# Mutating a nanobody against a TonB-dependent receptor

The target is a TonB-dependent receptor domain-containing protein from Enterobacteriaceae.

Target sequence: MATEMELGWKWHSVNDNHMAEITLYQIDSKDVQGYVGVIGYQALSNMGDSRSRGIEYLWKSKLTPNHSISLGGMFNQSEFTSGEHKNKRPAYTPSYSSLISWEGLYGKEQKWSSRIAVRFNGPFYFNEQNNLEQGHYTVVDASISWHPTKQYELSIYAKNIGDALYRTYAFGNKAQLGNPREIGVQGSINF

Starting nanobody, numbered sequentially along the chain: EVQLLESGGGLVQPGGSLRLSCAASGRTLRSYAMGWFRQAPGKGREFVATIGKFGQFTYYGDSVKGRFTISRDNSKNTAYLQMNSLRAEDTAVYYCAATRTYNNRILDENKYAYWGQGTQVTVSS

Co-folded model of the target and the binder:
Amino acid sequence: MATEMELGWKWHSVNDNHMAEITLYQIDSKDVQGYVGVIGYQALSNMGDSRSRGIEYLWKSKLTPNHSISLGGMFNQSEFTSGEHKNKRPAYTPSYSSLISWEGLYGKEQKWSSRIAVRFNGPFYFNEQNNLEQGHYTVVDASISWHPTKQYELSIYAKNIGDALYRTYAFGNKAQLGNPREIGVQGSINF
Amino acid sequence: EVQLLESGGGLVQPGGSLRLSCAASGRTLRSYAMGWFRQAPGKGREFVATIGKFGQFTYYGDSVKGRFTISRDNSKNTAYLQMNSLRAEDTAVYYCAATRTYNNRILDENKYAYWGQGTQVTVSS
């Protein structure tokens, strides 16, 4: 059973070129159930009660007719309030996560566009004992796109340009990693 | 009760890409783990990917790892599946699913309480 309380604030500039949203929240959960063990052989366990509180935020700005920036993310304080793991941080729960992105339009009739996105990921634990940790990491994605008509798009992209190495799962000697650097071309057609 | 609606399916050539969206209504997804499953004609439902409520836990089925990326945007109350390097065997109805959890590491479809109606993805030359 979980009880959520939230308080939100939304703002738009008069010309709609800028907007902001902030949400404060608190989630209290009783008898939290979690899976522990290796993927495929996990057992359901009662983890006790928990409390999660934080801030979610979003800011978007059209800085010029051709350039926009977006900033979104959260800050979070989470802990078990009872049970075997009292005062521990729940697994896979970072203290912050943020995304900043920039989009640009270029060329005659704005048929070219670009996007850069930087994701900041705070540290988190892989277990409820809080003794196996992924440190913070940063991932940068970018793309350049061509829109010869409204129906056609061709893009060159690079994901994880810095080839950041991070784990998205770990237990014992098993792990899954985040996607490595990828460079590619993508096309699409909208009917 | 959370309600899920998939979109973004369609017809694509082998090697192409699609991005599926799963929009939620009724409840915020902040407390929900999200998963994607697929079902090809005449076959059982197959696990594709899962993402924890904060996005740090992700896990992919062996047949899609390296080609598919799951993500979520809680401010838009939406989960996504980016599908790259599509193959004919990826043809299926794709379902988005959700369940309430604090830290989600769930691959079993029977543990997901809420399901969308599905969106068709067809990979054909």

Every structure and outcome here is a model's prediction, not a laboratory measurement.

## The CDR2 and CDR3 contacts

What happens on mutating binder asparagine 103 to arginine? Asn103, in CDR3, hydrogen-bonds to the target's Glu128.

Prediction: The candidate scores far below the parent sequence, here the starting nanobody. The model cannot place it reliably. Although arginine could pair with glutamate in principle, its long side chain may not fit here.

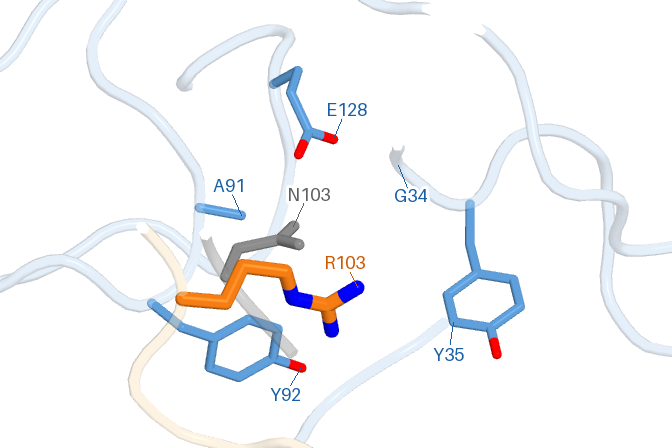
Asparagine 103 to arginine, with the old side chain gray, the new one orange, and target residues including Tyr35, Tyr92 and Glu128 blue. Here and below, any dashes link polar atoms that lie close in one sampled model; the text goes by what most predictions agree on, which may be fewer bonds.

In CDR2, Tyr59 rests against the target's Tyr169 and Gln176. What does mutating tyrosine 59 to lysine do?

Prediction: The candidate is much less likely to bind than the parent sequence, by the model, and its placement is uncertain. A flexible, charged chain is probably a poor substitute for a broad ring against the target's tyrosine.

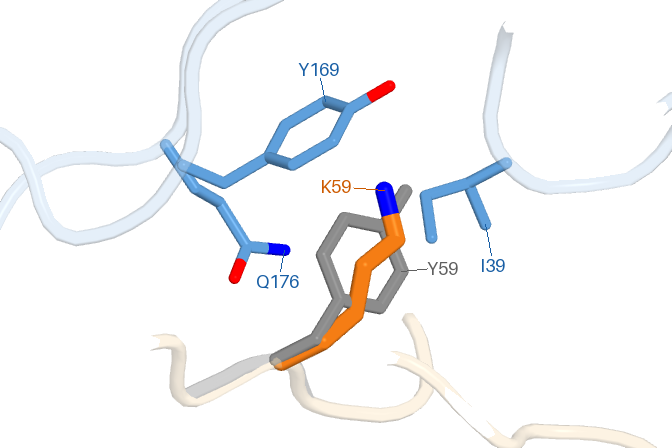
Tyrosine 59 to lysine, overlaid on the parent's pose beside target Ile39, Tyr169 and Gln176.

Binder Phe54 touches target Asn76, Thr93 and Pro94, while binder Phe57 touches target Tyr92 and Tyr169. How does a candidate fare with phenylalanine 54 to glycine and phenylalanine 57 to histidine?

Prediction: The pair is predicted to destabilize the complex greatly. No dependable arrangement emerges. Removing one ring and making the other more polar probably costs hydrophobic packing, though the two effects cannot be separated.

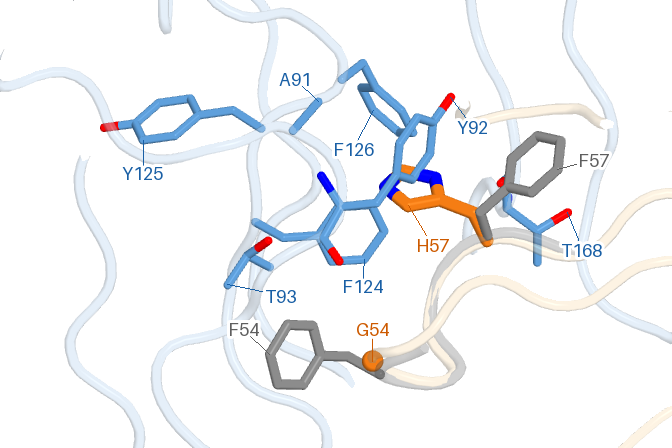
Phenylalanine 54 to glycine and phenylalanine 57 to histidine, overlaid on the parent's pose near target Tyr92, Thr93 and Phe124.

What about phenylalanine 54 to aspartate alone, replacing the ring that meets target Asn76, Thr93 and Pro94?

Prediction: This candidate is inferior to the parent sequence by the score. Its contacts are unresolved, but aspartate offers little nonpolar surface, and its charge is likely costly to bury.

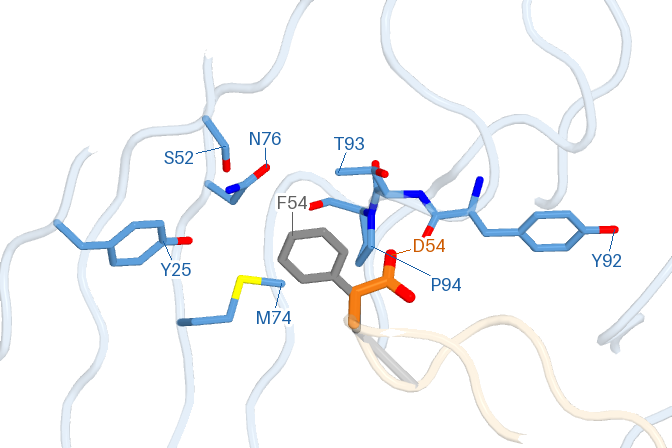
Phenylalanine 54 to aspartate, overlaid on the parent's pose near target Asn76, Thr93 and Pro94.

Binder Thr58 hydrogen-bonds to target Thr168, partly through backbone, and binder Asn103 to target Glu128. What follows from threonine 58 to histidine together with asparagine 103 to lysine?

Prediction: The combination is predicted to be very harmful, and the model finds no convincing fit. Both replacements are larger and may crowd close polar contacts; either could be responsible.

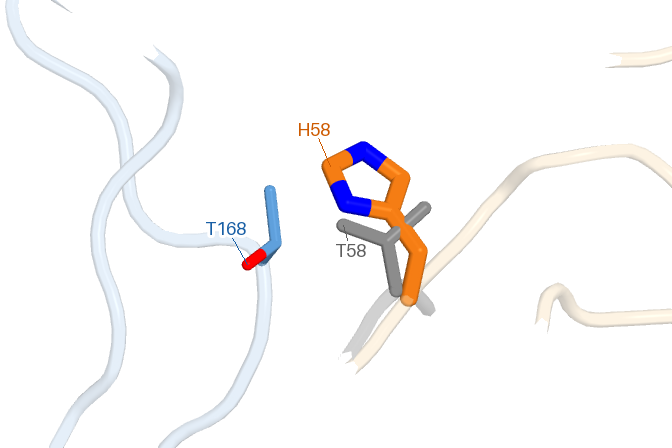
Threonine 58 to histidine, overlaid on the parent's pose beside target Thr168.

CDR3's Tyr102 lies against target Val32, Met47, Phe80 and Pro90 and hydrogen-bonds to Glu128. What is the effect of tyrosine 102 to isoleucine?

Prediction: The candidate scores below the parent sequence, with no trustworthy structure. Isoleucine is hydrophobic, but this patch probably also benefits from tyrosine's reach, flat ring or hydroxyl.

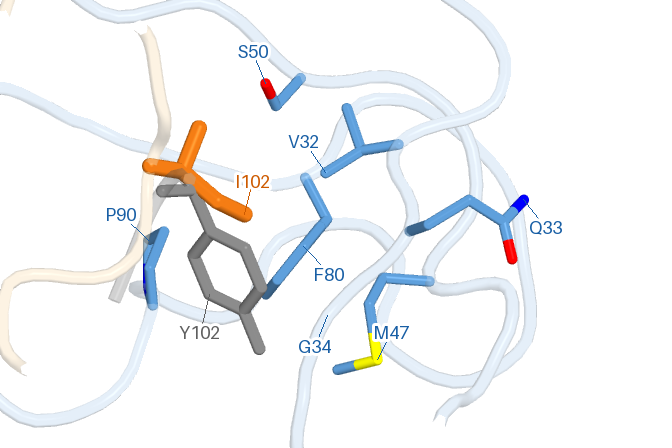
Tyrosine 102 to isoleucine among target Val32, Met47, Phe80 and Pro90.

How does the binder respond to asparagine 103 to serine, at the position that hydrogen-bonds to target Glu128?

Prediction: The mutation is predicted to be harmless but offers no clear gain, so it is not kept. Ser103 only grazes target Tyr35. Binder Tyr102 also loses contact with target Phe80, and binder Arg105 loses its hydrogen bond to the Tyr35 backbone. Since serine is tolerated without the Glu128 bond, small size may matter more here than that interaction.

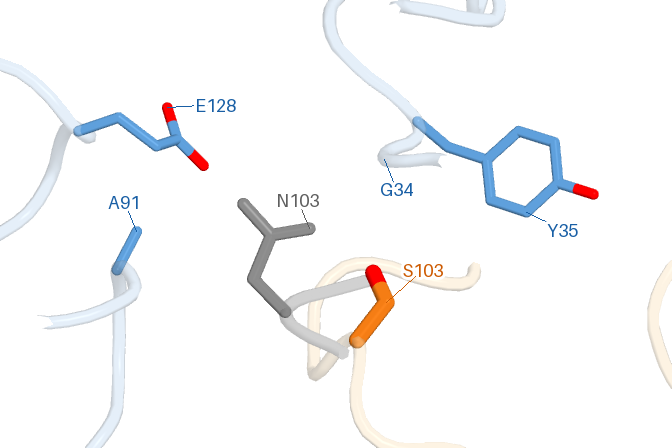
Asparagine 103 to serine near target Gly34, Tyr35, Ala91 and Glu128.

## The CDR1 edge

Binder Thr28 makes only glancing contact with target Glu4. What does threonine 28 to glycine change?

Prediction: The candidate scores about level with the parent sequence, which is retained. Gly28 has no lasting contact, while binder Gln56 gains a hydrogen bond to target Ser97. In this pose, the threonine side chain seems to contribute little.

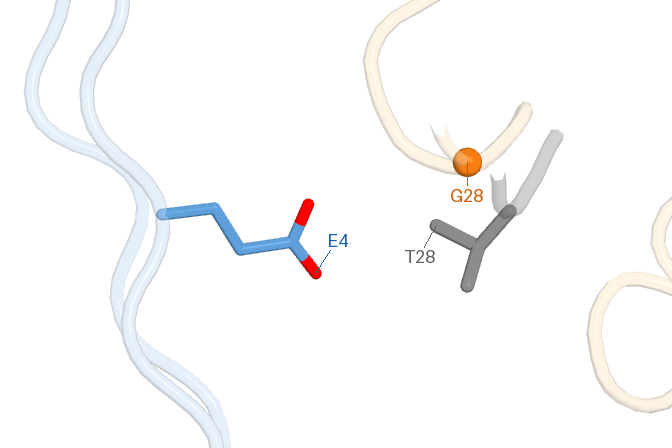
Threonine 28 to glycine beside target Glu4.

## Around the target's Tyr92 and Val32

Binder Phe57 sits against target Tyr92 and Tyr169, and binder Asn103 bonds to target Glu128. What results from phenylalanine 57 to tyrosine plus asparagine 103 to isoleucine?

Prediction: By the model, this candidate is far less likely to bind, and it has no reliable docking geometry. The added hydroxyl may lack room, or branched, nonpolar isoleucine may suit position 103 poorly. Neither mutation is tested alone.

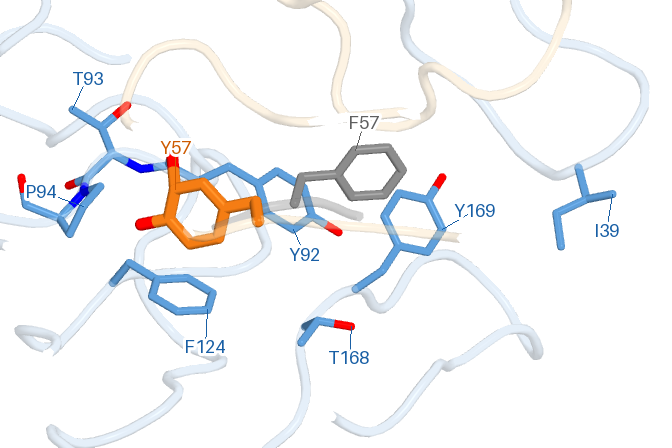
Phenylalanine 57 to tyrosine near target Tyr92, Pro94, Phe124 and Tyr169.

What if the only mutation is asparagine 103 to histidine, putting a ring in place of the amide that meets target Glu128?

Prediction: It is predicted to destabilize the complex, and its contacts cannot be assigned. Histidine can form hydrogen bonds, so bulk is the likelier problem. That fits the single mutations here: serine is neutral, histidine harmful and arginine very harmful.

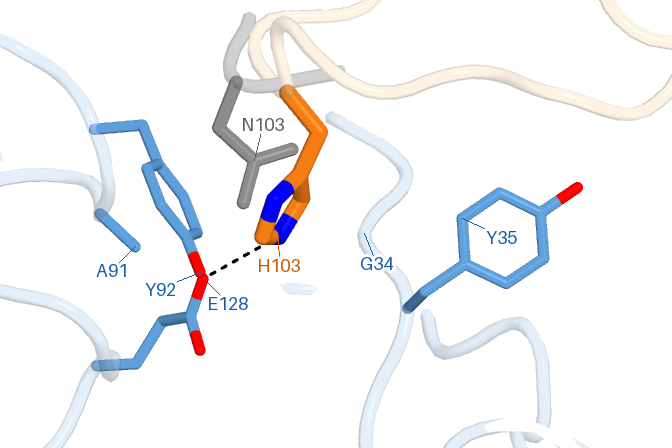
Asparagine 103 to histidine near target Tyr35, Tyr92 and Glu128.

Neither Arg100 nor Asn104 in CDR3 touches the target consistently. How does the candidate with arginine 100 to asparagine and asparagine 104 to proline compare?

Prediction: It scores far above the parent sequence and replaces it, so both mutations carry forward. Asn100 hydrogen-bonds to the backbone of target Lys30 and Asp31, rests against Val32, and forms a backbone-to-backbone hydrogen bond with Gln33. Pro104 lies against target Tyr92.

The nanobody also shifts. Its Thr28 now touches and hydrogen-bonds to target Glu4, and its Phe57 reaches target Pro94. Binder Phe57 and Tyr59 leave target Tyr169, and binder Thr58 loses its backbone hydrogen bond with target Thr168. Plausibly, the short amide suits the target's exposed backbone while proline stiffens CDR3, but neither mutation can be credited separately.

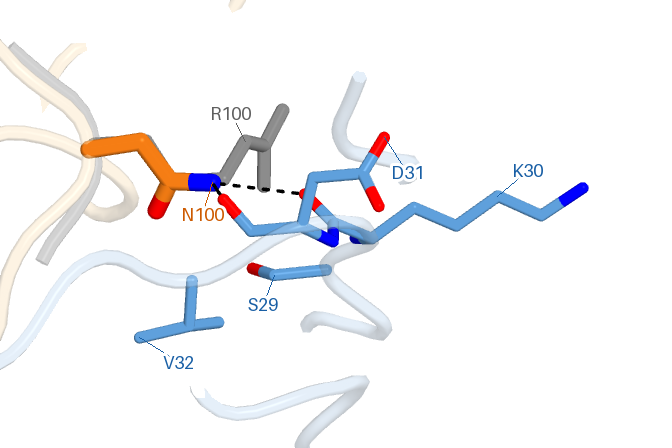
Arginine 100 to asparagine, with the old binder overlaid on the new pose beside target Ser29, Lys30, Asp31 and Val32.

## The acidic patch

CDR1's Arg30 forms salt bridges with target Glu4, Glu6 and Glu56 and leans on Tyr25 and Ile27. CDR2's Gln56 hydrogen-bonds to target Asn121. What comes of arginine 30 to serine with glutamine 56 to glutamate?

Prediction: The candidate is greatly inferior to the new parent sequence by the score, and the model cannot settle on a placement. Losing the positive charge that faces the target's glutamates is a likely cause, although the new negative charge on the binder may contribute.

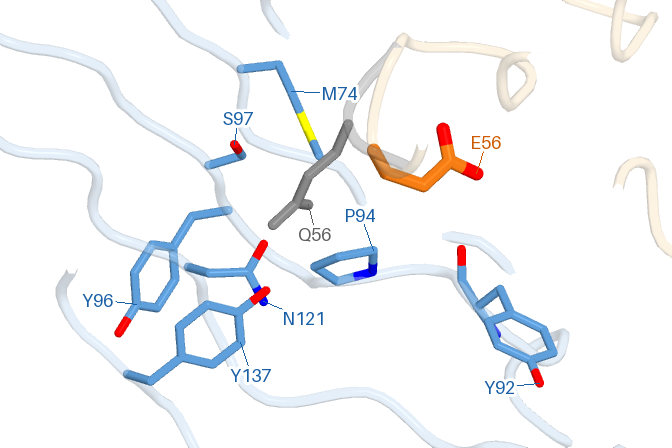
Glutamine 56 to glutamate, overlaid on the parent's pose near target Pro94, Ser97 and Asn121.

With binder Thr28 now touching and hydrogen-bonding to target Glu4, what does threonine 28 to isoleucine do?

Prediction: The mutation is predicted to be harmful. Ile28 still touches Glu4 but loses the hydrogen bond. Bonds from binder Asn74 to target Glu56 and from binder Arg105 to target Gln176 also disappear, while binder Gln56 gains contact with target Ser97. The hydroxyl probably matters in the shifted pose; glycine's neutral result comes from a pose without its bond to Glu4.

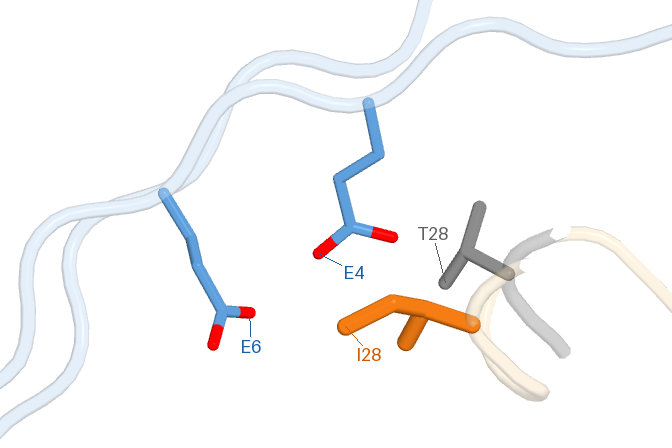
Threonine 28 to isoleucine beside target Glu4 and Glu6.

## Around the target's Pro90 and Pro94

Binder Tyr102 now nestles against target Val32, Ser50 and Pro90 and hydrogen-bonds to Ser50 and Ser52. How does tyrosine 102 to arginine fare?

Prediction: It is predicted to destabilize the complex severely, leaving the contacts uncertain. With isoleucine also unfavorable in the earlier pose, the site appears to prefer an uncharged ring with a polar tip.

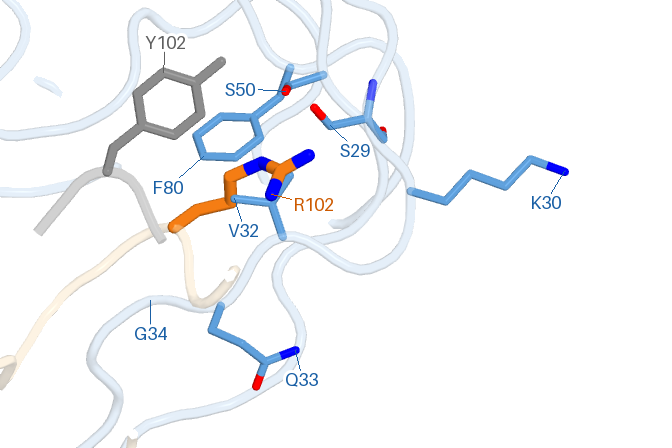
Tyrosine 102 to arginine, overlaid on the parent's pose near target Val32, Ser50 and Phe80.

What is the effect of glutamine 56 to asparagine, which shortens the binder side chain that hydrogen-bonds to target Asn121?

Prediction: The candidate is more likely to bind than the parent sequence, by the model, and the mutation is kept. Asn56 gives up the Asn121 bond and rests against target Pro94. A shorter amide may fit more easily, but the contacts alone do not explain the gain.

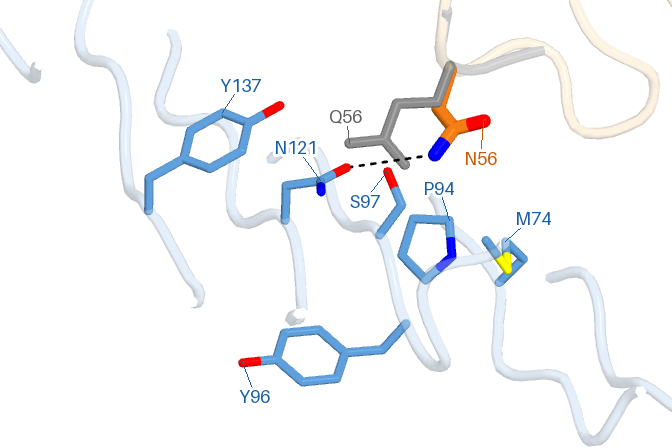
Glutamine 56 to asparagine near target Pro94, Ser97 and Asn121.

## The whole interface

The best design combines glutamine 56 to asparagine, arginine 100 to asparagine and asparagine 104 to proline. It scores far above the starting nanobody, and its interface is predicted with confidence.

Final sequence: EVQLLESGGGLVQPGGSLRLSCAASGRTLRSYAMGWFRQAPGKGREFVATIGKFGNFTYYGDSVKGRFTISRDNSKNTAYLQMNSLRAEDTAVYYCAATNTYNPRILDENKYAYWGQGTQVTVSS

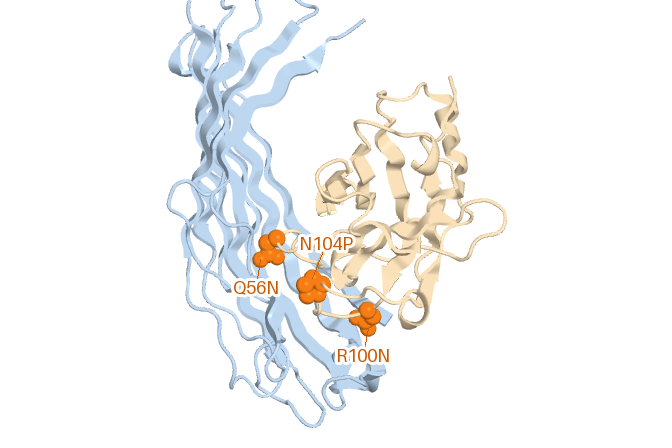
The final complex, with the target pale blue, the binder pale orange and the mutated side chains as orange spheres.

In CDR1, the predictions favor polar partners for the target's glutamates: a hydroxyl at position 28 and, judging from its salt bridges and one paired mutation, arginine at 30.

In CDR2, they favor rings: Phe54 against target Met74, Asn76 and Thr93; Phe57 against target Tyr92, Pro94 and Phe124; and Tyr59 against target Gln176, with a hydrogen bond to the Thr168 backbone. Support for Phe57 is less direct, since it is never mutated alone. A short, neutral amide suits position 56.

In CDR3, they favor Asn100 along the target's backbone from Lys30 to Gln33, together with Pro104 against target Tyr92. Position 102 does best as tyrosine, which combines packing with hydrogen bonds, and position 103, tested only in the earlier pose, as a small polar residue.

The predictions argue against bulk at 103, charged replacements for the rings at 54, 59 and 102, and isoleucine in place of the hydroxyl-bearing residues at 28 and 102.